A nanobody against a PPC domain protein

The surface covered by the binder comprised strands near the start of the target chain, the end of a helix, and neighbouring loops and strand, mixing hydrophobic side chains with charges and exposed backbone. The target was a PPC domain-containing protein from Christensenella hongkongensis, possibly one domain of it, and the binder was a nanobody of 115 residues. All structures and outcomes here were computed, and although plausible, they remain untested by experiment.

Target sequence: MKYRVFGETIALRLEKGDKIMECIKDICTRVTAVKAGTISGLGACRTATLGVYNLPGKEYIPHDYEGNLELASLTGNVSQMNGEVYLHIHAVFGDEKGNVYAGHLNEAEISATGEIFITVLDGVIDRKYSDEIGLNLMQF

Starting binder: QVQLVESGGGLVQAGGSLRLSCAASGFTVSVPAMYWYRQAPGKEREWVAAIYVLEDDIEYADSVKGRFTISRDNAKNTVYLQMNSLKPEDTAVYYCYVIWGRFYWGQGTQVTVSA

The predicted pose of the binder on its target:
């Protein structure tokens, strides 16, 4: 991957074989230490793992997809939990048949290019696990 | 606490040289990208040079390419801007900039180039 900084915004270009979550985490940990920001992007993927939260079961139900996947929308944020980077990203994919797959992004592999922007917030956003919901909630 | 402190500005005749320093604390300059910007009187702040450490890449604005050189000294935790063949249009306040957790600007150092 390559990146450039434009004021408070980080622009990422992901390359074939790059894993989206791994690359974003690397930027937010090793490269910039960013722990409060917004994330958006698009691209093309060969594989994707998406989950949908099951509230009664307090778990994500994962689904794997493979093929020619258009990453039509990537939206999320970066925060921290217990001093570590925490990514929360959802994505929408389309395939050649017009099917749509959407959910919580666990990981996806770039097939051609990925274009991702991270806007840095001037602050810190913490997270704390909620026993009631079973999710790591933003703590204010 | 991240801090950036610029120094090395001053008055110089056209054709002269200056070396600016950006002393950093609260992070190691060998890790993030480091930037020089400038702001002339009555103008918007403009990008001048960048050093991208992890990509091992250096970029310059067209107006300074071939005249300015950005570099770093990891032992002193300092980034430099060597400015050669200075012109009156290089007159500005020069700032260093970094993203490390948040975004940070230095206080700036004045460079004045007389005809």
């Amino acid at each position: 991957m390559k990146y450039r900084v434009f004021g408070e915004t980080i622009a990422l270009r992901l390359e074939k074989g790059d894993k989206i979550m791994e690359c974003i985490k690397d930027i937010c940990t090793r490269v910039t230490a960013v722990k409060a920001g917004t994330i958006s992007g698009l691209g093309a993927c060969r594989t994707a793992t998406l989950g949908v939260y099951n509230l009664p079961g307090k778990e994500y139900i994962p689904h794997d997809y493979e093929g020619n996947l258009e990453l039509a929308s990537l939206t999320g944020n970066v925060s921290q939990m217990n001093g570590e980077v925490y990514l929360h990203i959802h994505a929408v994919f389309g395939d050649e048949k017009g099917n749509v797959y959407a959910g919580h992004l666990n990981e996806a592999e770039i097939s051609a290019t990925g274009e991702i922007f991270i806007t840095v917030l001037d602050g810190v956003i913490d997270r704390k696990y909620s026993d009631e919901i079973g999710l790591n909630l933003m703590q204010f | 606490q991240v801090q950036l402190v610029e120094s090395g500005g001053g008055l110089v005749q056209a054709g002269g040289s200056l070396r600016l320093s950006c002393a950093a604390s609260g992070f190691t300059v060998s890790v993030p990208a480091m930037y020089w910007y400038r702001q002339a009187p009555g103008k918007e702040r403009e990008w001048v040079a960048a050093i991208y450490v992890l990509e091992d890449d250096i970029e310059y604005a067209d107006s300074v390419k071939g005249r300015f050189t950005i570099s770093r000294d990891n032992a002193k935790n300092t980034v430099y801007l060597q400015m050669n063949s200075l012109k009156p249009e290089d007159t500005a306040v020069y700032y260093c900039y970094v993203i490390w957790g948040r975004f940070y600007w230095g206080q700036g150092t004045q460079v004045t180039v007389s005809a």

Numbering runs sequentially along each chain, without an antibody scheme. Every swap was in the binder's loops, CDR1 to CDR3, and residues belong to the binder unless marked as the target's. Each variant was made from and compared with the current lead, initially the starting binder.

The first variant combined Tyr52Glu in CDR2 with Tyr97Lys in CDR3 and ranked far worse. Tyr52 had rested against target Tyr3 and Arg4, while Tyr97 had hydrogen-bonded to the backbone of target Gly7. With both rings replaced by flexible charged chains, no reliable binding mode emerged.

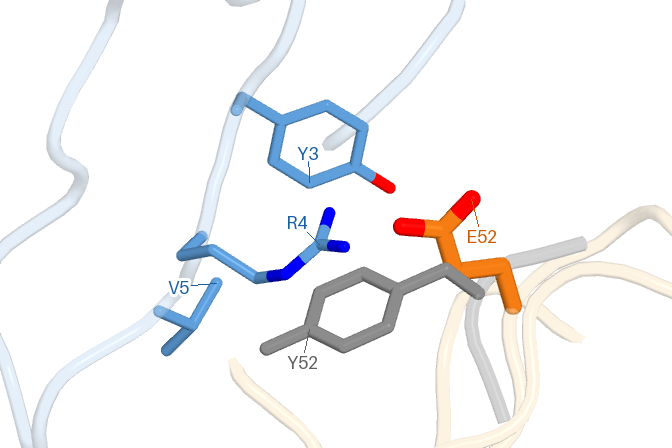
Tyr52Glu, overlaid on the earlier pose near target Tyr3, Arg4 and Val5, with the old side chain gray, the new one orange and the target blue. Only one of the repeated predictions is pictured each time, with dashes for its possible hydrogen bonds; the text follows the consensus of the predictions, so the two can differ.

Tyr35Val in CDR1 with Phe103Asn in CDR3 was predicted to be severely damaging. The rings had covered target Val5 and target Glu8, Val120 and Asp122, respectively. Lost hydrophobic contact may explain why the variant could not be placed with confidence.

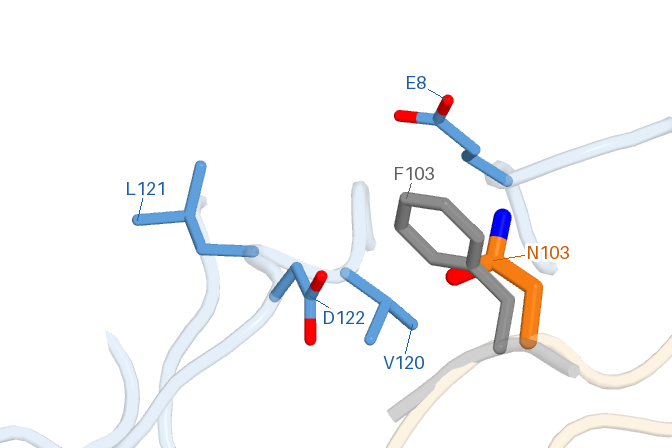
Phe103Asn beside target Glu8, Val120 and Asp122.

With Val53Asp in CDR2 and Phe103Leu, the modelled interface improved. Val53 had lacked a steady partner, whereas Asp53 formed a salt bridge with target Arg30. Leu103 kept the ring's contacts and added a backbone hydrogen bond to target Asp122. Either swap could have helped, and both entered the current lead.

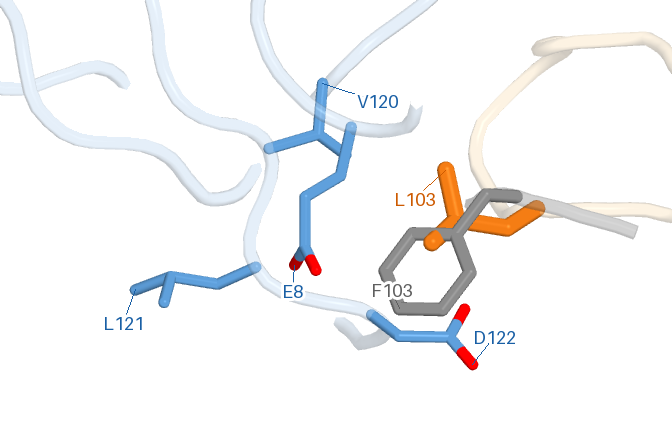
Phe103Leu beside target Glu8, Val120 and Asp122.

Next came Pro32Lys and Tyr35Ile in CDR1, with Asp53Val, and the variant ranked worse. Ile35 still reached target Val5, but Lys32 only grazed target Val31, where proline had packed. The bridge to target Arg30 vanished, and the new lysine near that arginine may have been repelled.

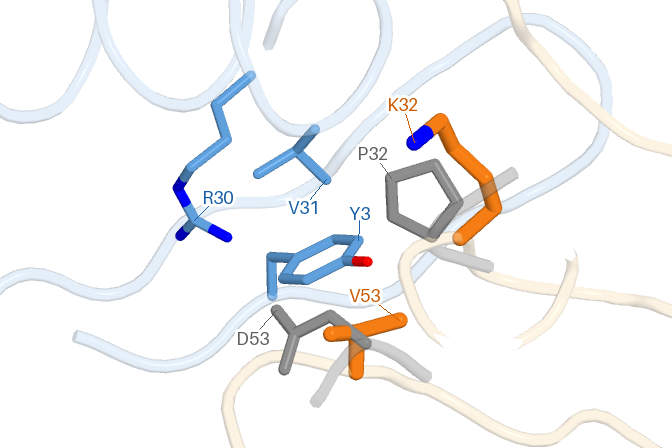
Asp53Val and Pro32Lys near target Tyr3, Arg30 and Val31.

The variant carrying Tyr35Trp and Leu103Tyr was expected to be a much weaker binder. Trp35 retained target Val5, and Tyr103 kept its neighbours, trading the backbone bond to target Asp122 for a hydrogen bond to target Glu8. These contacts did not explain so large a decline.

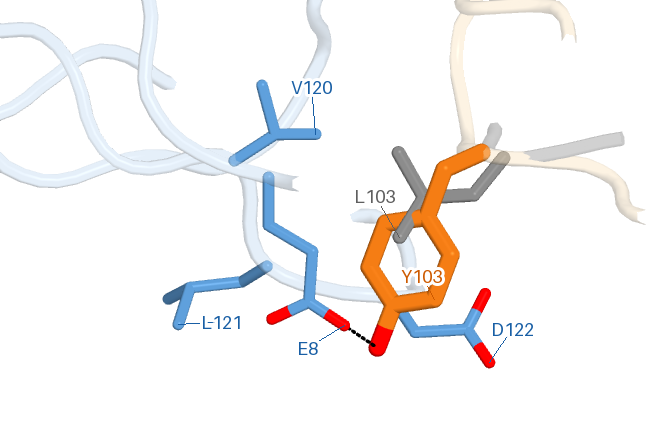
Leu103Tyr beside target Glu8, Val120 and Asp122.

Asp53Leu, with Gly101Phe and Leu103Lys in CDR3, ranked far worse and yielded no dependable pose. Gly101 had hydrogen-bonded backbone to backbone with target Thr32 and Ala33, a close approach that a ring could hinder. The salt-bridging aspartate and hydrophobic leucine were removed too, so the cause was uncertain.

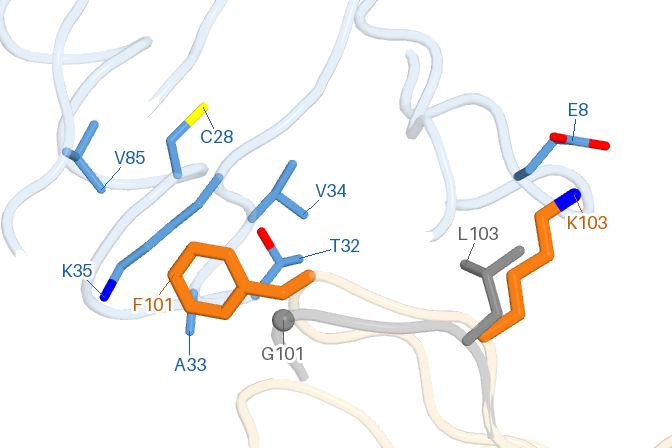
Gly101Phe and Leu103Lys, overlaid on the earlier pose near target Glu8, Thr32 and Ala33.

When Glu59Gln in CDR2 accompanied Gly101Lys, the modelled interface deteriorated sharply. Neutral glutamine gave up the salt bridge to target Arg4, and Asp57 lost its own bridge to that residue. Lys101 kept the backbone bond to target Thr32 but lost the one to target Ala33.

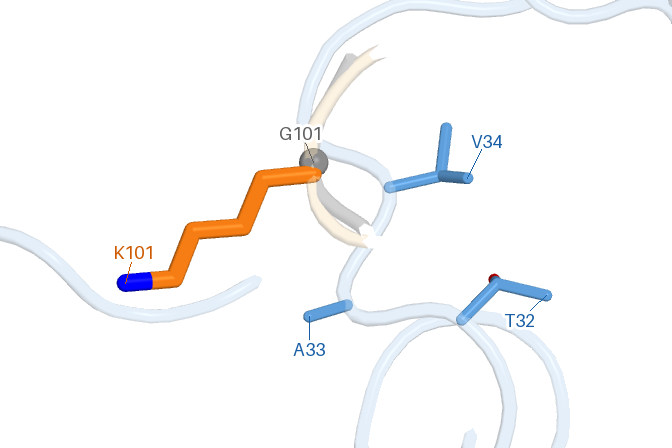
Gly101Lys beside target Thr32, Ala33 and Val34.

Val31Leu in CDR1, with Ile99Leu and Leu103Ser in CDR3, was predicted to be damaging. Position 31 stayed without a stable partner. Leu99 kept target Val120 but left target Thr32 for Val5, Glu8 and Ile10. Ser103 hydrogen-bonded to target Glu8, which perhaps compensated poorly for leaving target Val120 and Asp122.

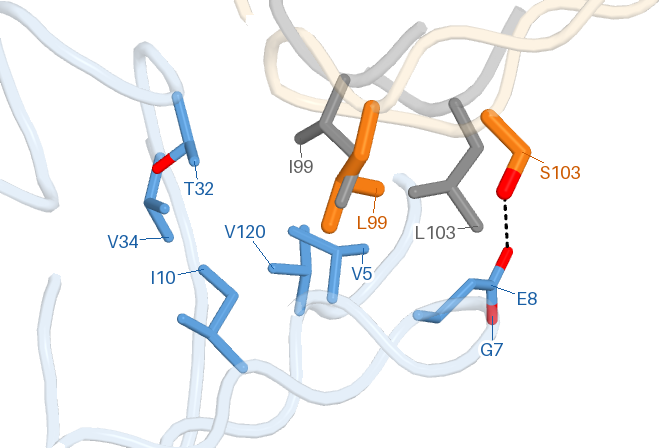
Ile99Leu and Leu103Ser among target Val5, Glu8, Ile10, Thr32 and Val120.

Tyr35Val paired with Asp53Gly ranked better and became the current lead. Neither new residue held a steady contact, so the Tyr35 packing and the Asp53 bridge were dispensable here. Instead, Tyr52 reached target Val5, and Ile99 reached target Val5 and Ile10, suggesting that smaller side chains let their neighbours settle closer.

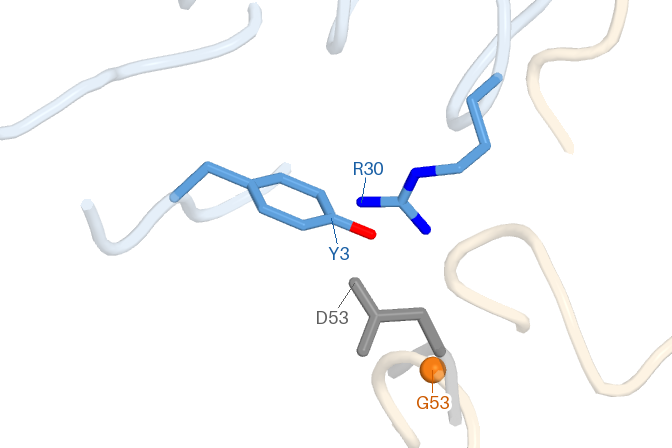
Asp53Gly near target Tyr3 and Arg30.

The CDR1 swaps Val31His and Ala33Gln were expected to give a far weaker binder. His31, like valine, only brushed the target. Ala33 had fitted against target Tyr3 and Val5; the longer glutamine met target Arg4 and hydrogen-bonded to the Val5 backbone. It may have displaced Tyr52, which lost its own bond there, while Asp57 lost its salt bridge.

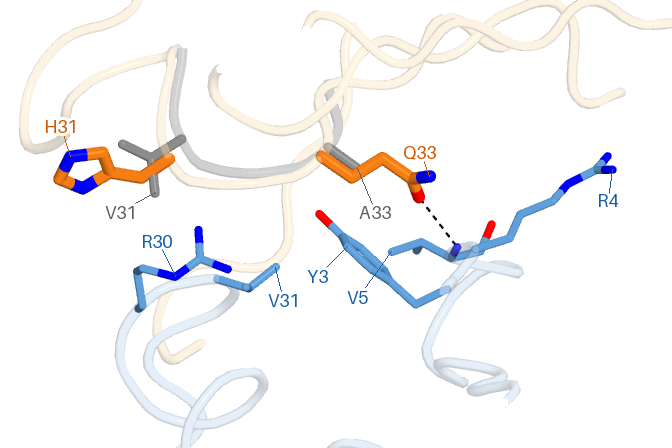
Ala33Gln and Val31His near target Tyr3, Arg4, Val5, Arg30 and Val31.

After Val31Lys and Tyr97Lys, the modelled interface deteriorated. Lys31 remained peripheral, though near the like charge of target Arg30. Lys97 preserved the hydrogen bond to target Gly7 without the ring's packing. Framework Tyr37 also lost its bond to that glycine, and Leu103 left target Glu8 and Val120.

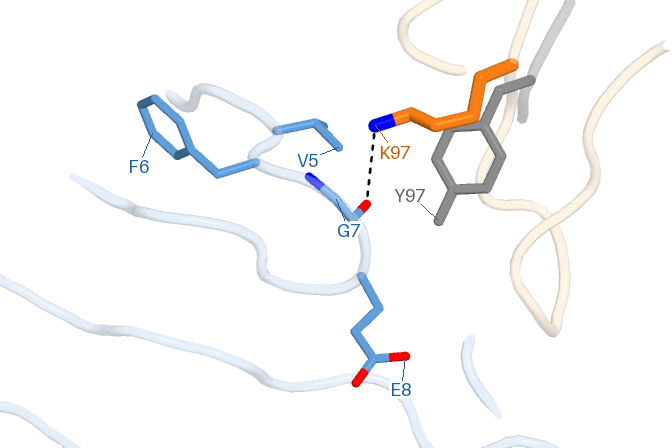
Tyr97Lys beside target Val5, Phe6, Gly7 and Glu8.

Val31Asp with Val35Leu was predicted to be advantageous, and both were carried forward. The longer leucine restored contact with target Val5. Asp31 made only glancing contact with target Arg30 and Val31, although its negative charge may have suited the arginine's surroundings.

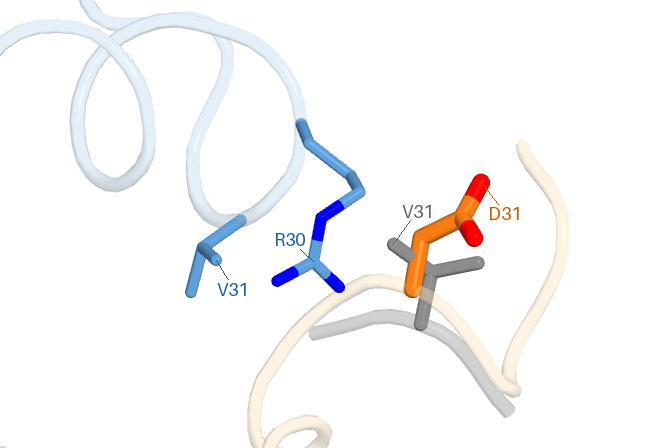
Val31Asp near target Arg30 and Val31.

Pro32Asn together with Gly101Leu ranked far worse. Position 32 stayed at the margin. Leu101 leaned on target Ala33 but, like lysine earlier, lost the backbone bond to it, again suggesting that a side chain obstructed this close approach.

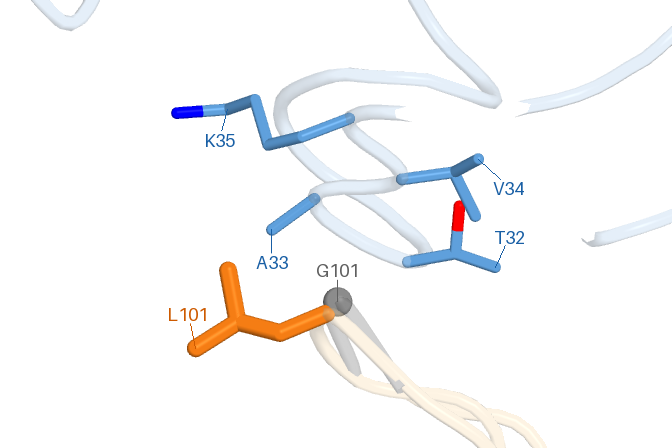
Gly101Leu beside target Thr32, Ala33 and Val34.

A variant with Pro32Val, Gly53Asp and the CDR2 swap Leu54Asp was expected to be a stronger binder. Asp53 regained the bridge to target Arg30, and packed against and hydrogen-bonded to target Tyr3, which glycine had bonded through its backbone. Val32 remained marginal, and Asp54 gave up leucine's contacts with target Met1 and Tyr3. All three passed into the current lead, their separate effects unresolved.

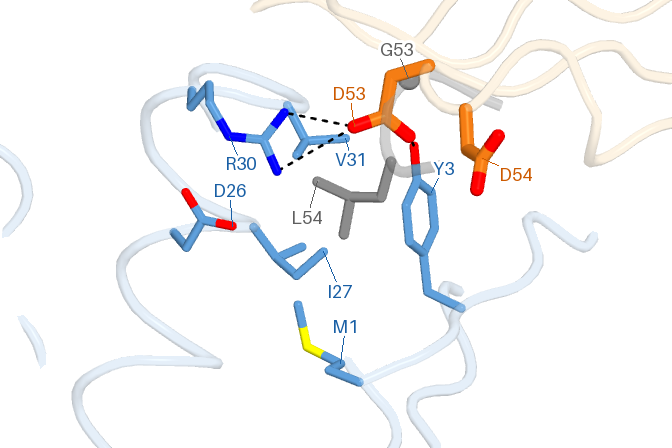
Gly53Asp and Leu54Asp near target Met1, Tyr3 and Arg30.

Tyr52Phe, Asp57Trp in CDR2 and Ile99Lys were predicted to be highly damaging, and no convincing complex formed. The swaps removed the hydroxyl that probably bonded to the backbone of target Val5, an acid paired with target Arg4, and a hydrophobic side chain lying against target Ile10, Thr32 and Val120. Burying a lysine there would probably be costly.

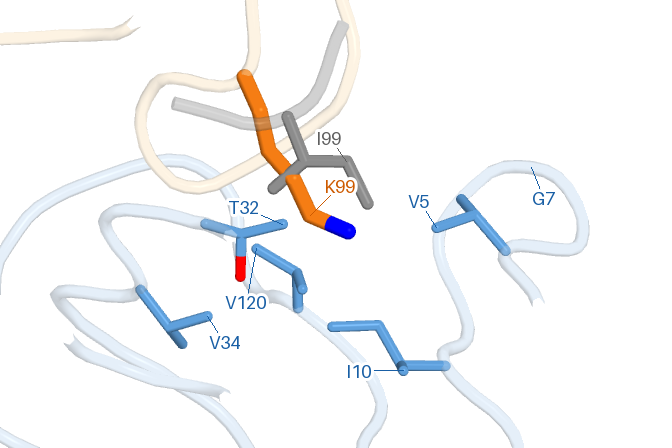
Ile99Lys among target Val5, Ile10, Thr32 and Val120.

With Leu35Ala and Leu103Gly, the modelled interface deteriorated greatly. The leucines had covered target Val5 and target Glu8 and Val120, respectively, and neither replacement maintained contact. Since position 35 had earlier managed without a partner, the loss at 103 may have mattered more.

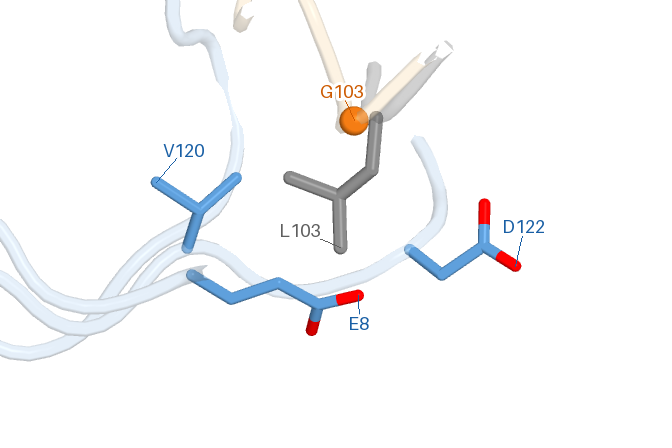
Leu103Gly near target Glu8, Val120 and Asp122.

Asp53Leu combined with Arg102Tyr in CDR3 ranked worse. Leu53 lay against target Tyr3 and Val31, without aspartate's hydrogen bond or salt bridge. Tyr102 rested on target Asp122 and Gly123, whereas arginine had paired with that aspartate's charge and backbone. Packing apparently did not repay the polar losses.

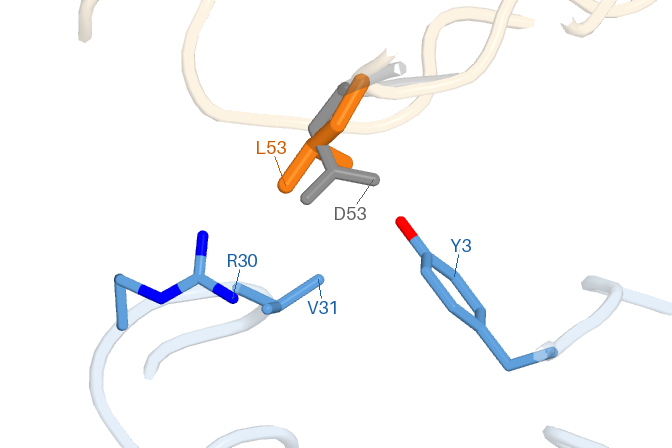
Asp53Leu near target Tyr3, Arg30 and Val31.

Tyr52Ile with the CDR3 swap Trp100His was expected to bind far more weakly, and its pose was uncertain. Tyr52 had spanned target Tyr3 to Val5, and Trp100 had covered target Val31, Thr32 and Ala33. The smaller replacements probably could not cover these stretches.

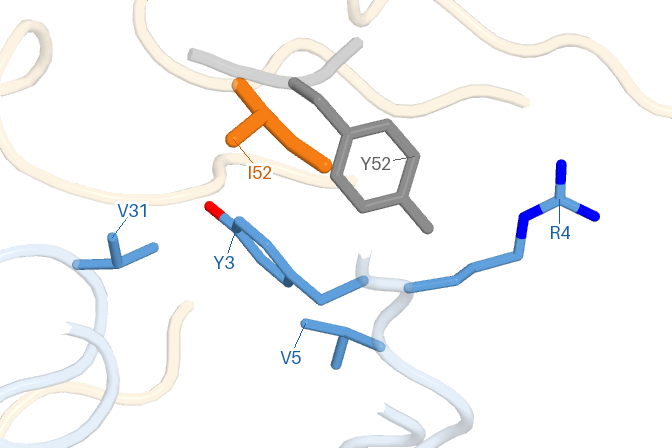
Tyr52Ile near target Tyr3, Arg4 and Val5.

The best design overall was the lead produced by Pro32Val, Gly53Asp and Leu54Asp, which also retained Val31Asp, Tyr35Leu and Phe103Leu. It ranked far better than the starting binder, with a confidently modelled interface.

Final binder: QVQLVESGGGLVQAGGSLRLSCAASGFTVSDVAMLWYRQAPGKEREWVAAIYDDEDDIEYADSVKGRFTISRDNAKNTVYLQMNSLKPEDTAVYYCYVIWGRLYWGQGTQVTVSA

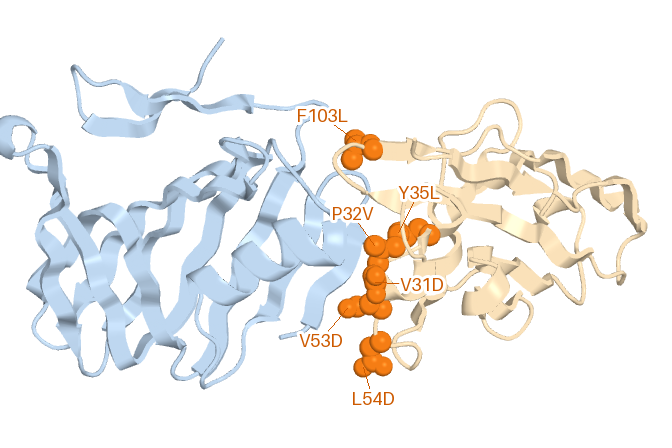
The final complex, with the target pale blue, the binder pale orange and side chains differing from the start as orange spheres.

Because swaps always came in groups, the preferences of individual positions remained inferences. The predictions favored aliphatic cover of the target's Val5, Ile10 and Val120 by Leu35, Ile99 and Leu103. They favored aromatic side chains at Tyr52 along the target's first strand, Tyr97 at target Gly7 and Trp100 over the helix end. Small residues suited the close approaches at Ala33 and Gly101. Complementary charges completed the interface: Asp57 and Glu59 for target Arg4, Arg102 for target Asp122, and Asp53 for target Arg30, although glycine also served at 53. The predictions disfavored side chains at 101, polar residues or glycine at 103, a charge at 99, lysine near target Arg30, and loss of the aromatic rings at 52, 97 and 100.